Changes to a minibinder against an SDR family oxidoreductase

The target is an SDR family oxidoreductase from Pseudomonadota, with the sequence: MPGAGIYAATKSALLAIMRTLAVECGPRGIRVNAVSPGVILTPMAASALPKDTVNALASRSLLQRNGVPDDISGTVAWLLSDDASYVTGQEIMVDGCFNIGGMRQ

The starting binder has the sequence: GSEDLIIAVVIYDEDKNSKSAMVFEISEDSIKPYVANLGDDREEALRIVSRILSAAGRVSDDDEEPEEYAEAILDRIDKSGEGDVFEFPRQ

Modelled complex:
Amino acid sequence: MPGAGIYAATKSALLAIMRTLAVECGPRGIRVNAVSPGVILTPMAASALPKDTVNALASRSLLQRNGVPDDISGTVAWLLSDDASYVTGQEIMVDGCFNIGGMRQ
Amino acid sequence: GSEDLIIAVVIYDEDKNSKSAMVFEISEDSIKPYVANLGDDREEALRIVSRILSAAGRVSDDDEEPEEYAEAILDRIDKSGEGDVFEFPRQ
Repeated sequence: MPGAGIYAATKSALLAIMRTLAVECGPRGIRVNAVSPGVILTPMAASALPKDTVNALASRSLLQRNGVPDDISGTVAWLLSDDASYVTGQEIMVDGCFNIGGMRQ
Repeated sequence: GSEDLIIAVVIYDEDKNSKSAMVFEISEDSIKPYVANLGDDREEALRIVSRILSAAGRVSDDDEEPEEYAEAILDRIDKSGEGDVFEFPRQ
């Protein structure tokens, strides 16, 4: 698993670079944003996990379900569209508010 | 999944009235580029990709420089952009 520790430690650095790019490139009309997915399960991945595991993950989100790829692609498509023309330098969490849901245990 | 990061970049060139869009899914082991439209501003795209690769600590497997790896990614994006459908990768 080469590079895994470096990547895990550098997610914050990638977000900082995203913000720096947004600052540097904004005057040229370039928008730069990041999406941080929560628990996202394909149907195949969900079927490969124990049912109790899938249900436990779902209960940790405020939306009481796990995310699917379409939950992410919609936000990405929006960020790429003119409807997001004033959105730059942002980290968008697409996670059903997973950490808050889990805190109610 | 929770360690994954997706960077979405939109480049708008007012002089040419053109828009380029790039999406990068970055994980522990890979950077997966997805393209809606690359446009004409390849030099700016290359610069941005190079900055992202450097920040991820990712240089090509061998002794390739970040700029060369960024060029290879952009070539893949150009070829994949023949499709009109944007599909986001699954976890």

All structures and binding outcomes here are computational estimates, and none has been measured.

Round 1 makes Asp4Asn, Ile7Arg and Ile48Leu in the starting binder, the parent for now. Loop residue Asp4 hydrogen-bonds through its backbone to target Lys11, Ile7 on the first strand grazes target Val32, Asn33 and Ala34, and Ile48 on the first helix rests on target Leu21. With these changes, predicted affinity falls sharply. No reliable pose emerges. Arginine may be ill suited to the largely nonpolar surroundings of position 7, though its effect is not isolated.

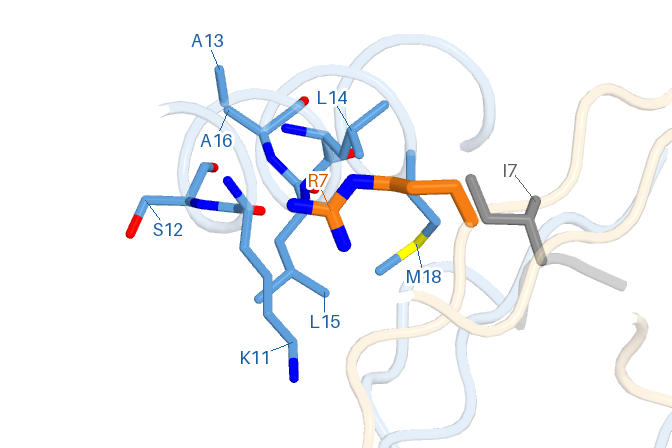
Ile7Arg on the parent's pose near target Leu14, Leu15 and Met18, with the old side chain gray, the new one orange and target residues blue. Throughout, dashed lines are the polar contacts of just the one model drawn; the description keeps to bonds found in a majority of the models.

Round 2 makes Ala56Gly in the binder's first helix, where alanine contacts target Leu14. Compared with the parent, the change is predicted to reduce affinity. The binder's placement becomes uncertain. Glycine lacks the contacting methyl group and tends to loosen helices, and either could contribute.

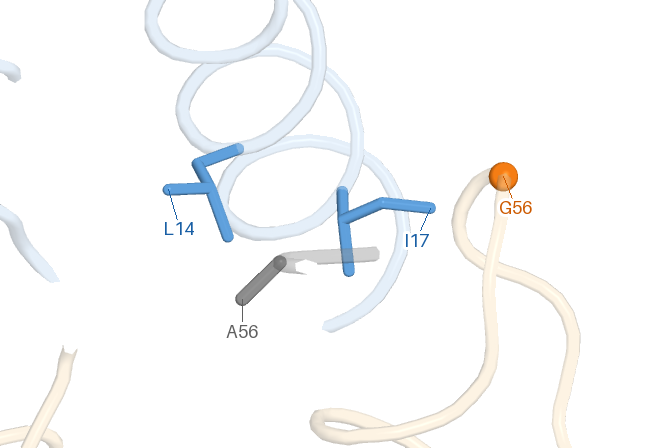
Ala56Gly on the parent's pose, with target Leu14 and Ile17.

Round 3 makes Ile11Phe on the binder's first strand, where isoleucine lies against target Ile30. On this prediction, binding would be weaker. The ring reaches target Leu21, Ile30 and Val32, but the binder sits differently. Perhaps this parent can accommodate the larger side chain only by shifting.

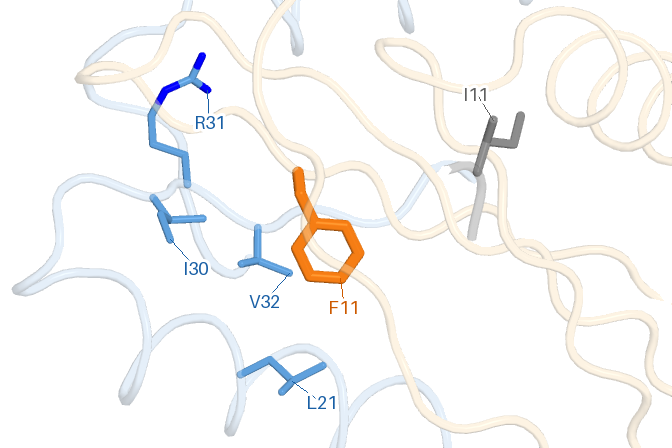
Ile11Phe with the parent laid onto the new pose, beside target Leu21, Ile30 and Val32.

Round 4 makes Glu3Gln, Lys19Ala and Arg47Leu. Binder Glu3 has packing and a backbone hydrogen bond with target Tyr7. Binder Lys19 bonds to the backbone of target Leu80 and pairs with Asp82, while binder Arg47 sits near the like charge of target Arg28. With these changes, modelled affinity drops. The pose is unresolved. Losing the lysine's polar contacts may outweigh any relief from repulsion.

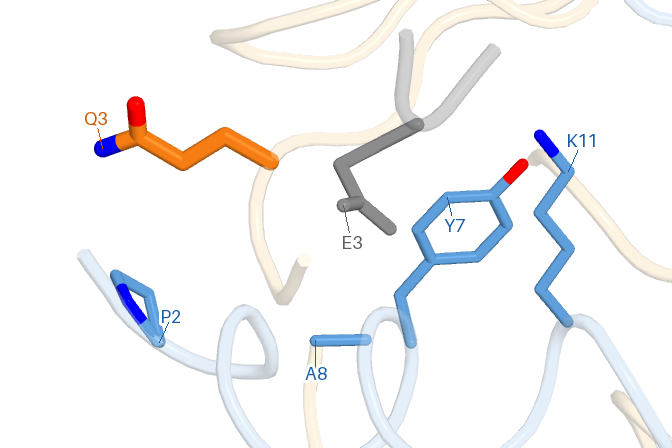
Glu3Gln on the parent's pose, with target Tyr7 and Lys11.

Round 5 makes Ile26Asn, Glu28Ile and Ile48Ser. These binder positions, in the second strand, a loop and the first helix, touch target Leu14, Tyr7 and Leu21 respectively. The set is predicted to reduce affinity greatly. No dependable pose is found, plausibly because polar side chains replace isoleucines facing the target's leucines.

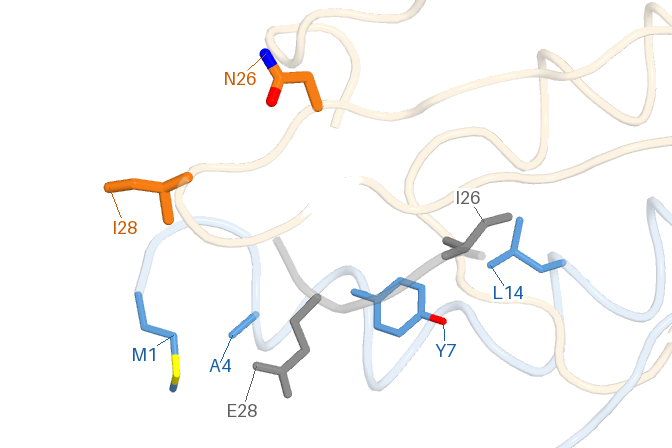
Ile26Asn and Glu28Ile on the parent's pose, with target Tyr7 and Leu14.

Round 6 makes Val10Ile on the binder's first strand. Valine pairs backbone to backbone with target Arg31 and touches Arg31 and Leu80. On this prediction, the change would weaken binding. Isoleucine keeps the same contacts, so they do not explain the loss.

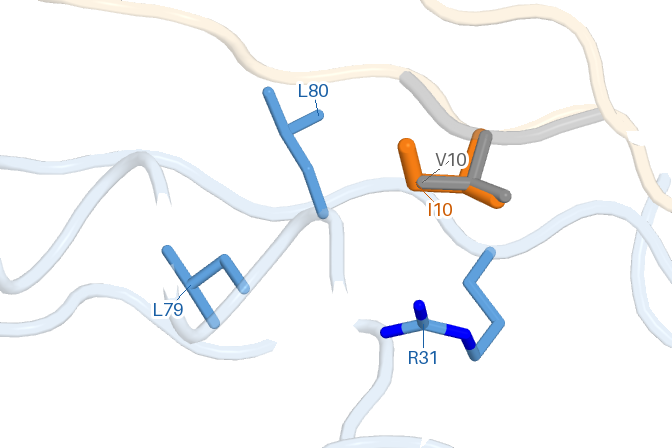
Val10Ile, with target Arg31, Leu79 and Leu80.

Round 7 makes Ile26Thr alone, at the binder's contact with target Leu14. With threonine, computed affinity falls steeply. The binder has no well-defined placement. Threonine keeps the branching that suits a strand but is smaller and more polar, suggesting that this position needs isoleucine's nonpolar bulk.

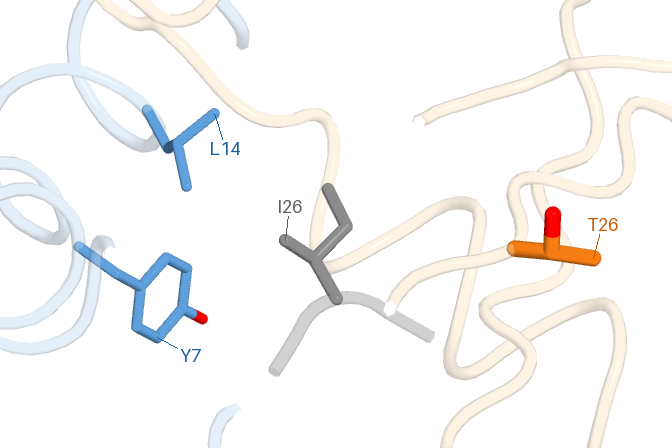
Ile26Thr on the parent's pose, with target Tyr7 and Leu14.

Round 8 makes Ala8Tyr, Arg47Phe and Arg51Glu. Binder Ala8 pairs with the backbone of target Asn33, and binder Arg47 lies near target Arg28. Binder Arg51, on the first helix, leans on target Leu21 and forms a salt bridge with Glu24. Against the parent, a large loss of affinity is predicted. The pose is uncertain. Tyrosine may crowd the paired strands, and glutamate would be expected to repel target Glu24.

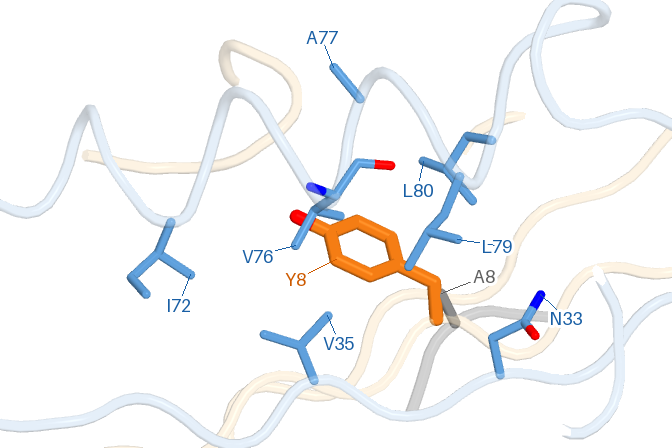
Ala8Tyr on the parent's pose, with target Asn33, Val76 and Leu80.

Round 9 makes Ser27Gly on the binder's second strand, where serine only brushes target Tyr7. On this prediction, binding would be weaker. No clear pose results. So slight a contact explains little, though glycine might make the strand too flexible.

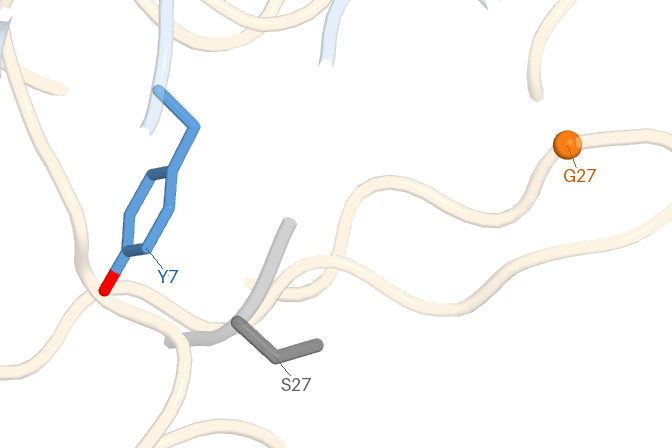
Ser27Gly on the parent's pose, with target Tyr7.

Round 10 makes Leu5Trp, Glu28Met and Arg51Ser. Leu5, on the binder's first strand, nestles among target Lys11, Leu14, Leu15, Ala34 and Ser36. Binder Glu28 touches target Tyr7, and binder Arg51 meets target Leu21 and Glu24. With these changes, predicted affinity falls a long way. The complex cannot be modelled with confidence. Tryptophan may overfill the leucine's pocket, and serine cannot keep the salt bridge.

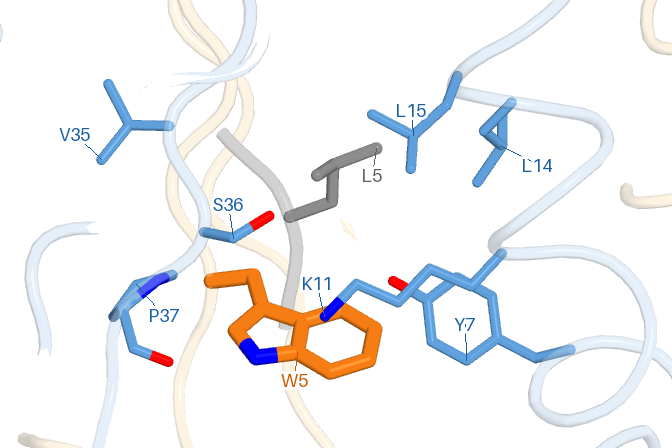
Leu5Trp on the parent's pose, with target Lys11, Leu14, Leu15 and Ser36.

Round 11 makes Ala56Ser, again at the binder helix's contact with target Leu14. Compared with the parent, serine is predicted to reduce affinity. The pose is unreliable. Taken with round 2, this suggests that the parent benefits from alanine's small nonpolar group or its preference for helices.

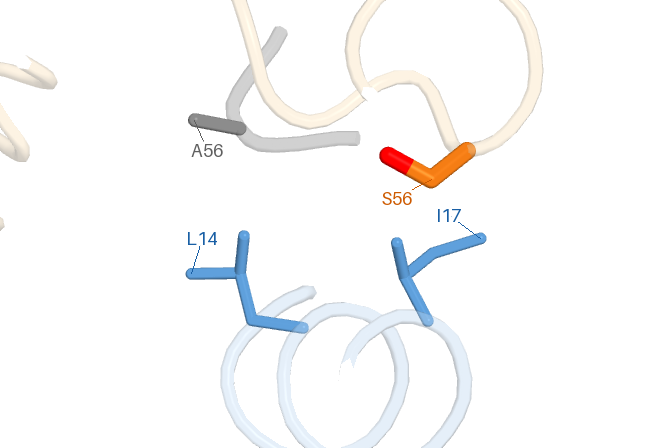
Ala56Ser on the parent's pose, with target Leu14 and Ile17.

Round 12 makes Asp29Glu, Val49Leu and Arg51Lys. Binder Asp29, in a loop, and Val49, in the first helix, have no lasting target contact, while Arg51 engages target Leu21 and Glu24. On this prediction, the set would weaken binding. No trustworthy pose appears. Lysine keeps the charge but may miss arginine's reach, or the other changes may disturb the binder's fold.

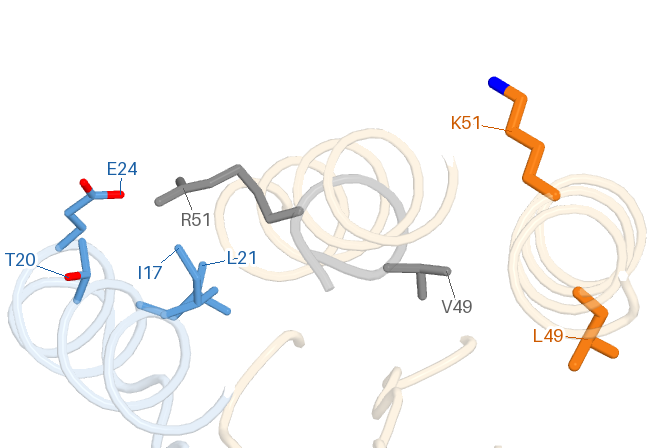
Arg51Lys and Val49Leu on the parent's pose, with target Leu21 and Glu24.

Round 13 makes Lys19Tyr, Ile26Met and Phe86Pro. Binder Lys19 meets target Leu80 and Asp82, Ile26 meets target Leu14, and loop residue Phe86 meets target Val76. With these changes, modelled affinity drops sharply. The binder's placement is again uncertain. Methionine is nonpolar but unbranched and may fit poorly, although losing the lysine or the aromatic ring could matter as much.

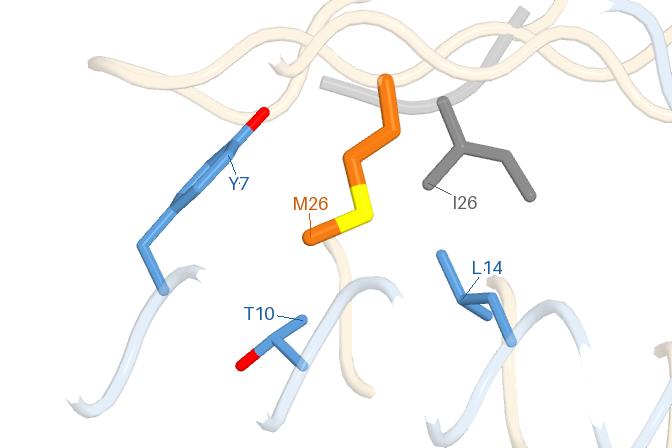
Ile26Met, with target Tyr7, Thr10 and Leu14.

Round 14 makes Ser18Ile, Arg47Tyr and Ala56Gly. Binder Ser18, in a loop, has no steady target contact, Arg47 is near target Arg28, and Ala56 touches target Leu14. Compared with the parent, the set is predicted to enhance affinity, and it becomes the new parent. Ile18 now lies against target Ser81 and Asp82, Tyr47 packs against target Leu21 and hydrogen-bonds to Glu24, and Gly56 just grazes target Thr10. Elsewhere, binder Ile6 gains target Val76, and binder Tyr12 gains packing on target Gly29 and a hydrogen bond to Arg31. Binder Lys19 and Ala21 lose their hold on target Leu80. Since Ala56Gly alone was unfavorable, the gain probably comes from the other changes, which add contacts and remove a like-charge pairing, but neither is isolated.

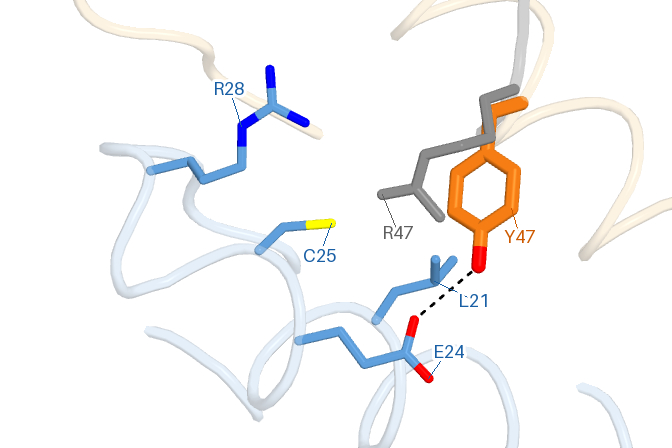
Arg47Tyr, with target Leu21, Glu24, Cys25 and Arg28.

Round 15 makes Ile11Phe in the new parent, where binder Ile11 rests on target Ile30. On this prediction, binding would be stronger, and the change is carried forward. Phenylalanine also rests on Ile30, so no new partner explains the gain. The contrast with round 3 suggests that the round 14 changes let the ring fit without displacing the binder.

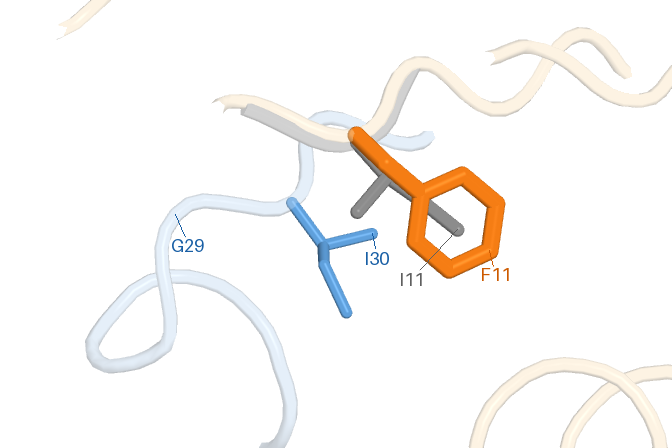
Ile11Phe, with target Gly29 and Ile30.

Round 16 makes Gly1Ser at the binder's N-terminus, which skims target Pro37 and Gly38. With serine, predicted affinity stays about where it was, and the parent is retained. Ser1 makes no steady contact, and binder Glu3 loses its packing and backbone bond with target Tyr7. This tip of the binder seems to contribute little.

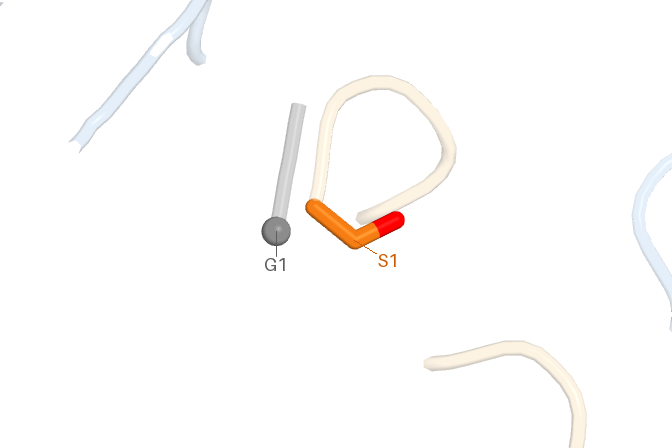
Gly1Ser, with no target residue close enough to draw.

Round 17 makes Val23Glu on the binder's second strand, where valine touches target Leu80. The change is predicted to roughly preserve affinity, and it is not carried forward. Glu23 lies against target Val76 instead, while binder Ala8 picks up target Leu80 and binder Tyr47 adds packing on target Glu24. Glutamate's nonpolar stem and these adjustments may offset the lost valine.

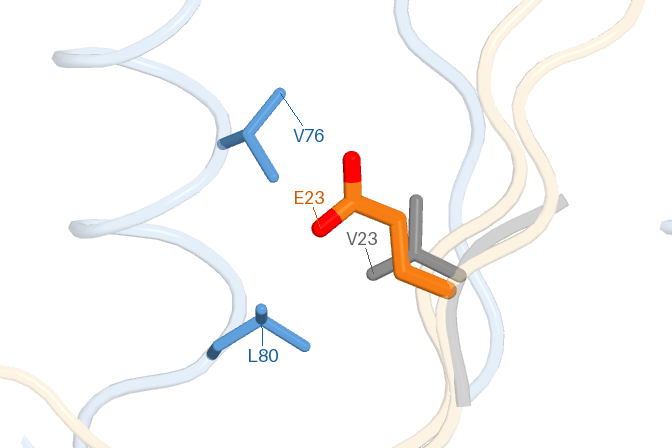
Val23Glu, with target Val76 and Leu80.

Round 18 makes Ala21Arg, Glu44Asp and Glu68Ala. Ala21, on the binder's second strand, has only a faint contact with target Leu80. Glu44, on its first helix, pairs with target Arg28 and touches Ile30, and Glu68, on its second helix, has no steady contact. On this prediction, the set would strengthen binding, and all of it is kept. Arg21 lies along target Leu80 and hydrogen-bonds to its backbone, much as binder Lys19 once did. Asp44 keeps glutamate's contacts, Ala68 grazes target Thr42 and Pro69, and binder Ala8 gains target Leu80. The renewed hold on Leu80 is a plausible reason, though the changes are not tested separately.

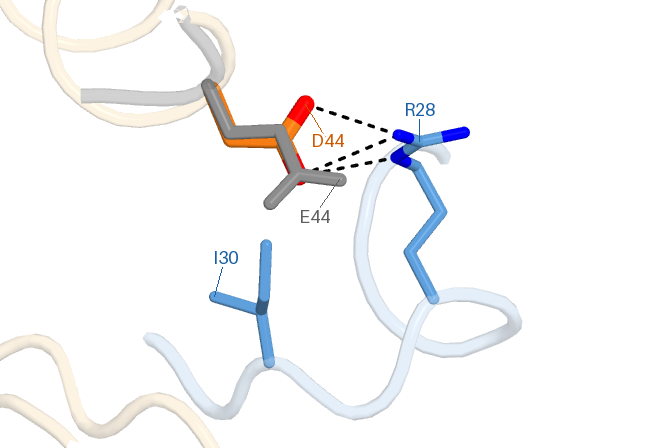
Glu44Asp, with target Arg28 and Ile30.

The round 18 design is the best overall and is predicted to bind far more strongly than the start. It carries Ile11Phe, Ser18Ile, Ala21Arg, Glu44Asp, Arg47Tyr, Ala56Gly and Glu68Ala, giving the sequence: GSEDLIIAVVFYDEDKNIKSRMVFEISEDSIKPYVANLGDDREDALYIVSRILSAGGRVSDDDEEPEAYAEAILDRIDKSGEGDVFEFPRQ

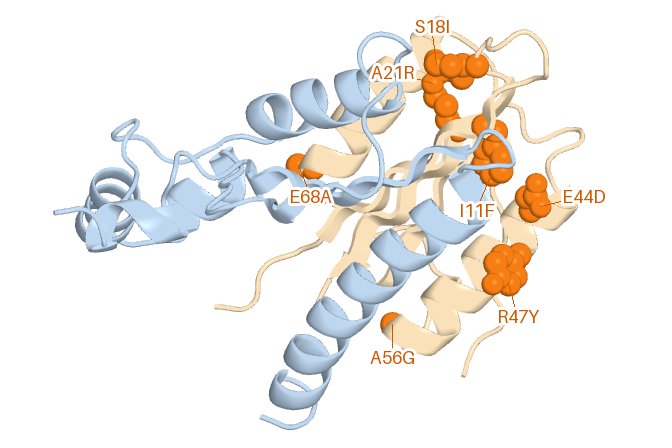
The final complex, with the target pale blue, the binder pale orange and side chains that differ from the start as orange spheres.

The predictions favor a binder that extends the target's sheet, with binder positions 6, 8, 10 and 12 pairing backbone to backbone with target Val35, Asn33, Arg31 and Gly29. Nonpolar side chains flank that pairing: binder Leu5 and Ile26 at target Leu14, Ile7 at target Met18, Ile48 and Ile52 at target Leu21, and Phe11, in the later parent, at target Ile30. Around them, the favored design places an acid at binder position 44 for target Arg28, tyrosine at 47 and arginine at 51 for target Glu24, and Ile18 and Arg21 against target Leu80 to Asp82.

The predictions argue against a smaller polar residue at binder position 26, isoleucine at 10, glycine at 27, and glycine or serine alone at 56. Bulky rings at 5 or 8, a charge at 7 and replacement of Arg51 also look risky, though they are seen only in combinations. Positions 1 and 23 tolerate the changes tried, and position 11 shows that a side chain's predicted value can depend on the rest of the binder.